Scientist: What surface does the binder cover? The target is FAD synthetase from an unclassified Parcubacteria group organism, and the binder is a 94-residue minibinder.

Target sequence: MISRPPNKVTVQRQPYQTHVVAAGVFDGLHDGHRYYLRAAKRLGDVLTVIVARGQTVQVIKNKTPRYSEKQRRAAVARFPDVDYAVLGNRLSAARPEHRFALLLQLKPDVICLGYDQPVKTPALRRFLNTHGLRTTRIVRARKAPIDKKP

Starting binder: MSDKKLKRVMKKFIKELKKALEKAKKEKGKEYFIEFLKRAIETLKDALEAVKEPDASEDVKDIAKLLLGRKIYVYMKFVEAGGKPSSSVAKYLN

In silico complex, binder last:
């Protein structure tokens, strides 16, 4: 075994490497997910993917994912474009911004949001600015084009 | 910098990195430089393909410029140090 997907939150990268963070539920991987993660990886040297916890999905979308958060994280970690896959923080009513707190640990240069993620960019920008990540770029990936459907 | 100029500079620099990589592979003590060159080539090639898409956003182009500038800076520091980490590059390695 030459390498394995990492199971840890701690990202190992050199400071000169551009770090990209992507996020999602990833409940049953499909070509749209592959397109998104490829688009995110093309923006930097190292791609870390935040996989939503099962409770987060249930609270926000009132749905139980088909696969456990462990299974979804492990499946994401197998993509060649993914360098690290980590579980997101639990939601906190007392500290709503806590959902973004993992970003302070990861310190990305680029955050690549999925085309349909409900994250409001001004709120995320304000959180990053308040916490010393003023240079982090936020981009939103495009939906996969029709001509790239399997 | 115009889109055409950005693409041209990226292509030219990737070519230079590939030449430097082939040279460095023949030398001892260049492991960090080789690792940097391999990763920089991969990253810049991917970024170039993203910039070449007809509907590439301004954000994608701005990120490509950032990637290019950072790779040029680190590359020049390696070259100035004879392919070994300088004190400036060492800060990025540690």
């Amino acid at each position: 075994m030459i390498s394995r997907p990492p199971n840890k939150v701690t990202v190992q990268r050199q400071p000169y490497q551009t770090h990209v963070v992507a996020a999602g539920v990833f409940d049953g991987l499909h070509d749209g997910h592959r397109y998104y993660l490829r688009a995110a990886k093309r923006l930097g040297d190292v791609l870390t993917v935040i996989v939503a916890r099962g409770q987060t999905v249930q609270v926000i979308k009132n749905k139980t994912p088909r696969y456990s958060e462990k299974q979804r994280r492990a499946a994401v970690a197998r993509f060649p474009d993914v360098d690290y896959a980590v579980l997101g923080n639990r939601l906190s009513a007392a500290r709503p911004e806590h959902r973004f707190a993992l970003l302070l640990q990861l310190k990305p240069d680029v955050i690549c949001l999925g085309y349909d993620q409900p994250v409001k960019t001004p709120a995320l920008r304000r959180f990053l600015n308040t916490h010393g990540l003023r240079t982090t770029r936020i981009v939103r990936a495009r939906k996969a084009p029709i001509d790239k459907k399997p | 910098m115009s889109d055409k100029k950005l693409k041209r500079v990226m292509k030219k620099f990737i070519k230079e990195l590939k030449k430097a990589l082939e040279k460095a592979k023949k030398e001892k003590g260049k492991e960090y430089f080789i690792e940097f060159l391999k990763r920089a080539i991969e990253t810049l090639k991917d970024a170039l393909e993203a910039v070449k898409e007809p509907d590439a956003s301004e954000d994608v182009k701005d990120i490509a410029k950032l990637l290019l500038g950072r790779k040029i800076y680190v590359y020049m520091k390696f070259v100035e140090a004879g392919g070994k980490p300088s004190s400036s590059v060492a800060k990025y390695l540690n």

Colleague: It covers the target's loop around Y16, a helix bearing R38, R42 and L43, and strands carrying T18, V110 and V139, mainly using its second and third helices. Every structure and change in binding here is computed, not measured.

Scientist: The first candidate mutates the binder with R39S, D55S, V60I and R70H. Is the predicted effect on affinity positive, negative or null?

Colleague: Strongly negative. Binder R70 hydrogen-bonds to target P15 and T18 and forms a salt bridge with D109, while binder D55 pairs with target R142. Shorter, largely neutral replacements probably lose those links, but no reliable pose emerges to check.

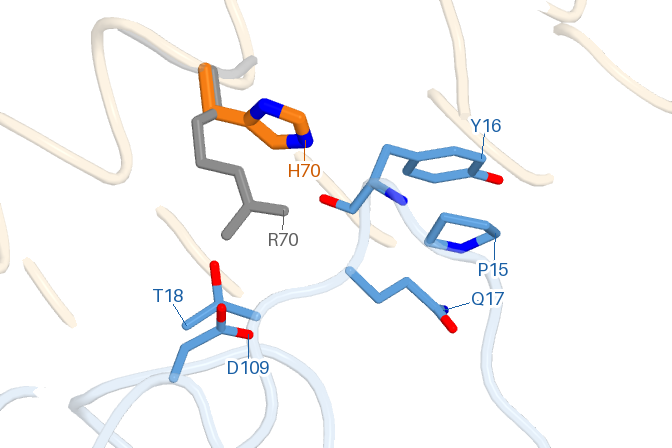
R70H overlaid on the earlier pose near target P15, T18 and D109, with the old side chain gray, the new one orange and target residues blue. The close-ups each come from a single predicted structure, whose polar contacts are dashed; the description keeps to bonds found in a majority of the models.

Scientist: Briefly, how do E53H, D55Y and D59N change binding?

Colleague: They sharply erode predicted binding, leaving placement uncertain. Three acids disappear, including the partners of target R42 and R142, so lost charge pairing is a plausible cause.

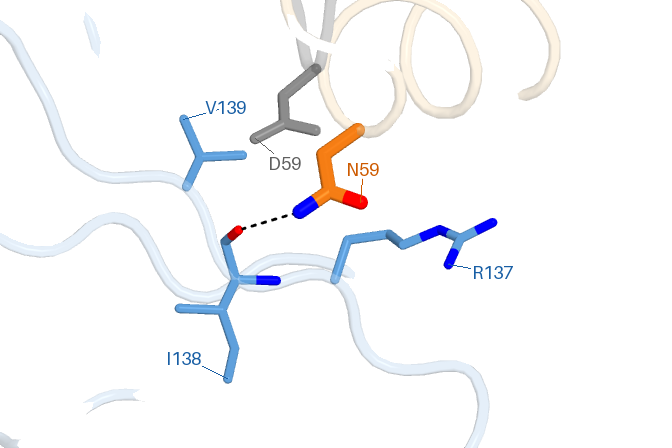
D59N beside target R137, I138 and V139.

Scientist: Up, down or flat for L67I?

Colleague: Far up in the prediction, and it becomes the best design so far. In the third helix, leucine rests on target T18; isoleucine also reaches L43. Branching nearer the backbone seems to fit this spot. Binder R70 also shifts its backbone hydrogen bond from target P15 to Q17 and settles against Y16.

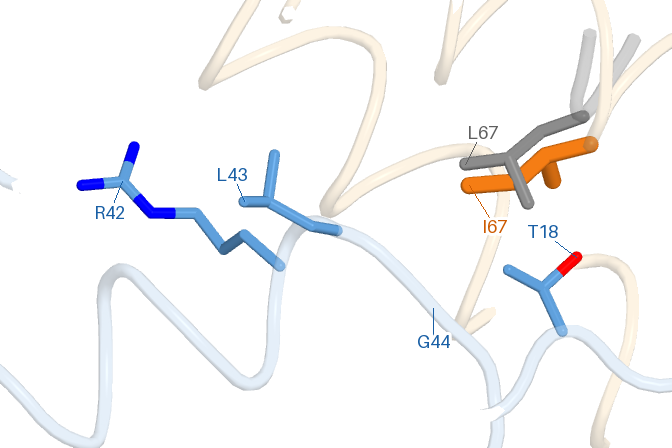
L67I near target T18 and L43.

Scientist: With I67 carried forward, does I63R tend to improve or spoil binding?

Colleague: It badly spoils predicted binding, with no dependable pose. Binder I63 lies against target L43, V110 and R137. Arginine would presumably push a charge into a greasy patch, beside another positive charge.

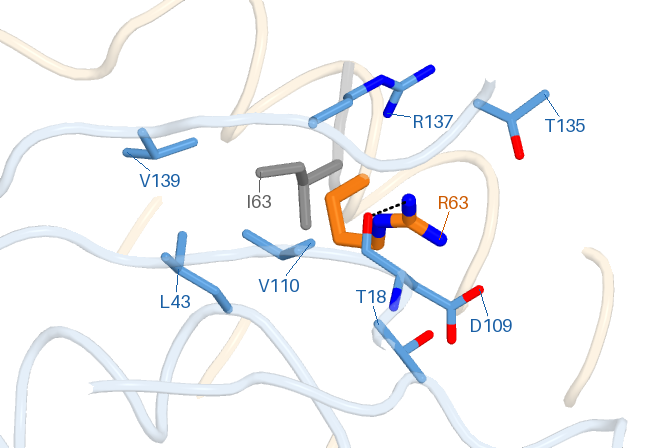
I63R among target L43, V110 and R137.

Scientist: Are D46E, D62L and L66V together positive, negative or null?

Colleague: Heavily negative, as modelled, and the placement is unclear. Binder D46 pairs with target R38, which a longer acid might do less well. The other positions only graze the target, and the blame can't be divided.

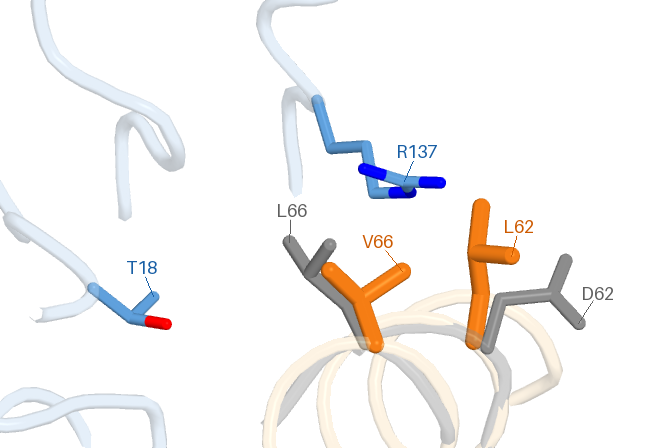
L66V and D62L overlaid on the earlier pose near target T18 and R137.

Scientist: What do R70M, Y73F and Y92F do?

Colleague: They greatly weaken predicted binding, and no convincing complex forms. Methionine cannot reproduce arginine's bonds to target Q17, T18 and D109, making it the likeliest suspect. Binder Y73 has no steady contact, and Y92 leans on target Y16.

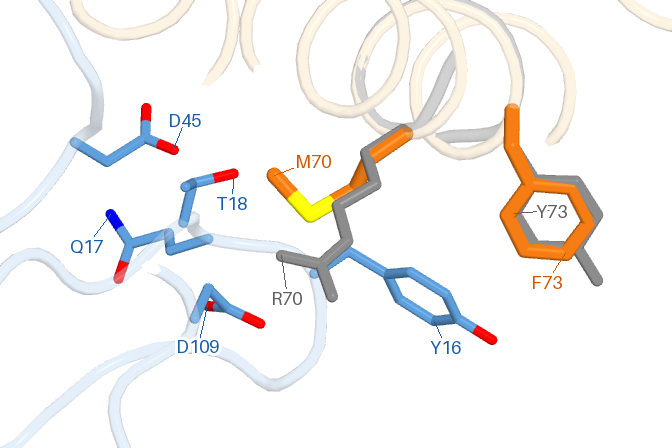
R70M and Y73F overlaid on the earlier pose near target Y16, T18 and D109.

Scientist: Which way does binding go with E53D, I67L, G69K and Y92F?

Colleague: Far down, by prediction. The shorter acid at 53 keeps target R142 but loses R42, and leucine at 67 trades target L43 for G44, reversing the earlier gain. Both could contribute. Binder K69 finds no steady partner, while F92 still meets target Y16.

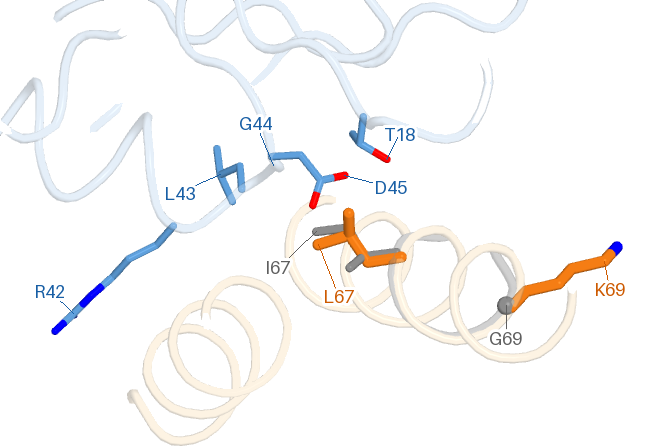
I67L and G69K near target T18, L43 and G44.

Scientist: Do D46Q, A50F and L66W help or hurt?

Colleague: They are expected to hurt badly, and the pose is unresolved. The salt bridge to target R38 goes, and large rings replace residues that only brush the target, at R42 and L43 or T18 and R137. Crowding is possible.

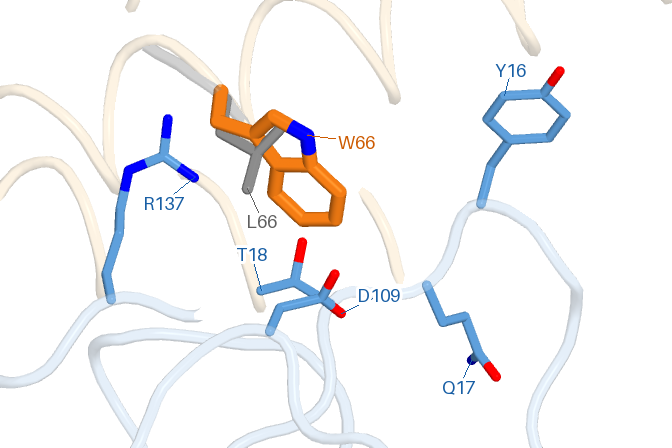
L66W overlaid on the earlier pose near target T18, D109 and R137.

Scientist: What sign does the effect of D46Y, R70W and Y92V take?

Colleague: Negative and large in the model, without a trustworthy pose. Aromatic rings replace the charged partners of target R38 and D109, and valine offers target Y16 less surface. Any of these could matter.

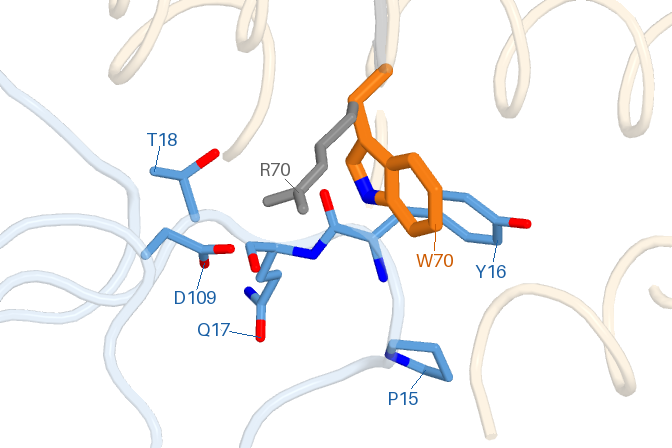
R70W overlaid on the earlier pose near target Y16, T18 and D109.

Scientist: What about E53G, D55E, R70H and L93D?

Colleague: Predicted binding falls steeply, with no clear placement. Glycine removes the bridges to target R42 and R142, and histidine probably cannot span arginine's network. Binder positions 55 and 93 have only glancing contacts beforehand.

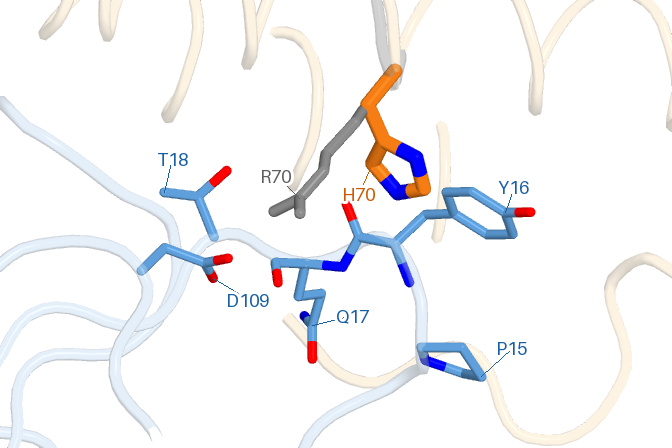
R70H overlaid on the earlier pose near target Q17, T18 and D109.

Scientist: Is T43N up, down or flat?

Colleague: Far down, computationally, with no credible pose. Binder T43, in the second helix, nestles against target D45 and hydrogen-bonds to it. Asparagine is polar too, so threonine's compact shape and hydroxyl position seem to matter.

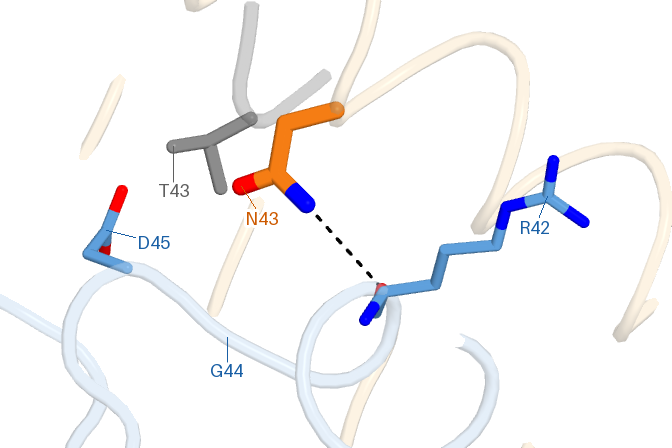
T43N beside target G44 and D45.

Scientist: Do D46N, D55N and V74Y improve or spoil things?

Colleague: They improve predicted binding, and all carry forward into the best design so far. Binder N46 hydrogen-bonds to target R38 in place of the salt bridge, and N55 makes a backbone hydrogen bond with R142. Binder Y74 covers target P15 as well as Y16, and binder K71 gains a bond to that loop's backbone. No mutation earns sole credit, but neither acid is indispensable.

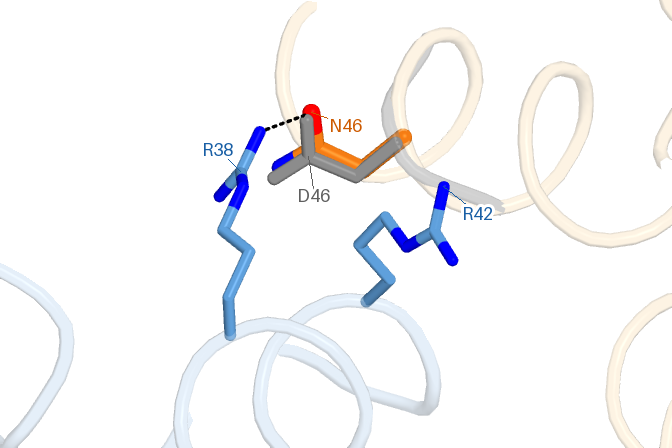
D46N near target R38 and R42.

Scientist: Is T43Y positive, negative or null?

Colleague: Strongly negative in the prediction, and the binder has no settled position. Threonine fits against target G44 and D45, where a ring probably lacks room. That agrees with the asparagine result.

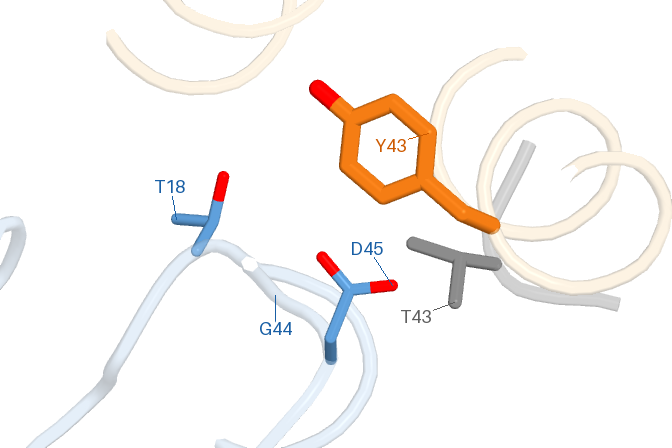
T43Y overlaid on the earlier pose near target G44 and D45.

Scientist: How do N55D, I63V, I67L and Y74V alter binding?

Colleague: They erode it, as modelled. Binder D55 regains its bridge to target R142 and L67 still touches L43, but V63 loses target V139 and V74 loses P15. Binder R70 and K71 also lose their backbone bonds to the Y16 loop, so a looser hold there may be responsible.

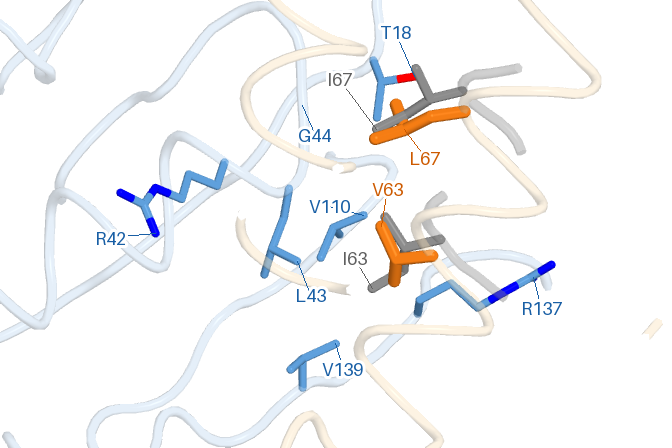
I63V and I67L near target T18, L43, V110 and V139.

Scientist: Up, down or flat for K12E, D59E, I63V and Y92F?

Colleague: Up, by prediction, making this the best design so far. The contacts don't explain why. Binder E12 has no steady partner, E59 stays on target V139 and F92 on P15, while V63 keeps L43, V110 and R137 but loses V139. Valine at 63 and phenylalanine at 92 are at least tolerated.

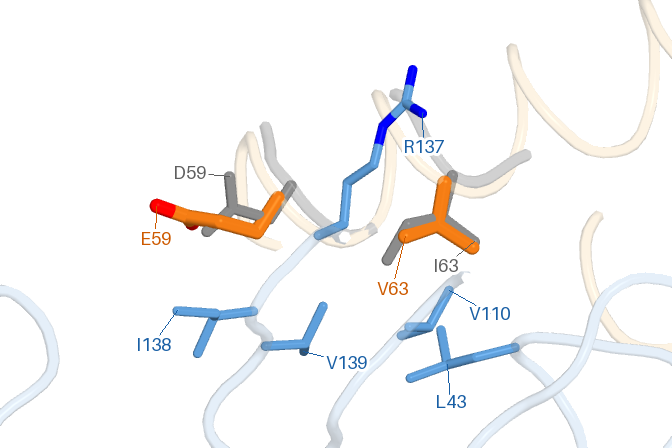
I63V and D59E near target L43, V110 and V139.

Scientist: Does the candidate with A56E, E59Q, V63T and L66Y tend to improve or spoil binding?

Colleague: It spoils it badly, the model suggests. Binder E56 skims target R142 and Q59 gains a backbone bond to I138, but the more polar T63 loses V110. Binder Y66 spreads from target R137 onto D109, perhaps displacing binder R70, which loses its bridge there. Binder I67 also leaves target T18.

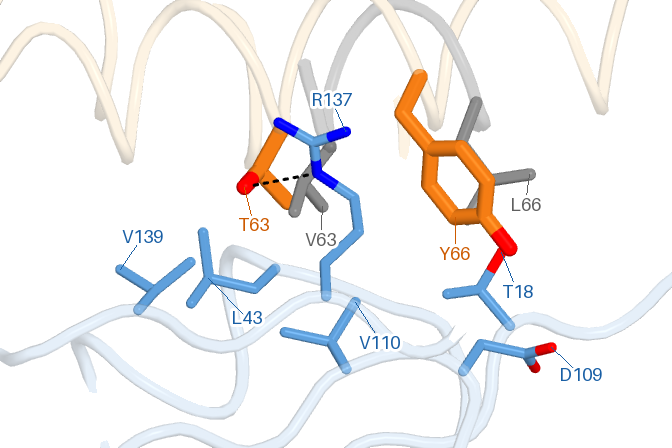
V63T and L66Y near target L43, D109, V110 and R137.

Scientist: Which design is best overall?

Colleague: The one combining K12E, D46N, D55N, D59E, I63V, L67I, V74Y and Y92F. It is predicted to bind far better than the start, with a confidently modelled interface.

Final binder: MSDKKLKRVMKEFIKELKKALEKAKKEKGKEYFIEFLKRAIETLKNALEAVKEPNASEEVKDVAKLILGRKIYYYMKFVEAGGKPSSSVAKFLN

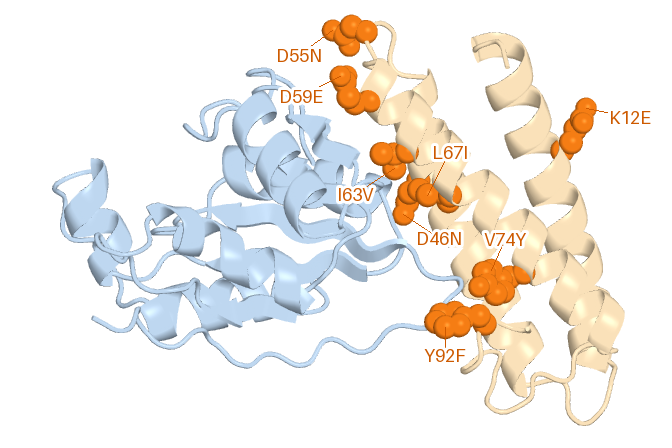
The final complex, with the target pale blue, the binder pale orange and side chains that differ from the start as orange spheres.

Scientist: So what does this target want from a binder?

Colleague: The predictions favor isoleucine at binder position 67 against target T18 and L43, isoleucine or valine at 63 against L43 and V110, and threonine at 43 beside D45. Single mutations support I67, T43 and keeping arginine out of 63.

Less directly, they favor binder R70 linking target Q17, T18 and D109, K71 pairing with D45, and aromatic rings, including Y74, around P15 and Y16. Glutamate at 53 and asparagines at 46 and 55 suit the target's arginines. They disfavor enlarging 43, making 63 polar, replacing R70 and putting large rings at 66, though the last two are only tried alongside other mutations.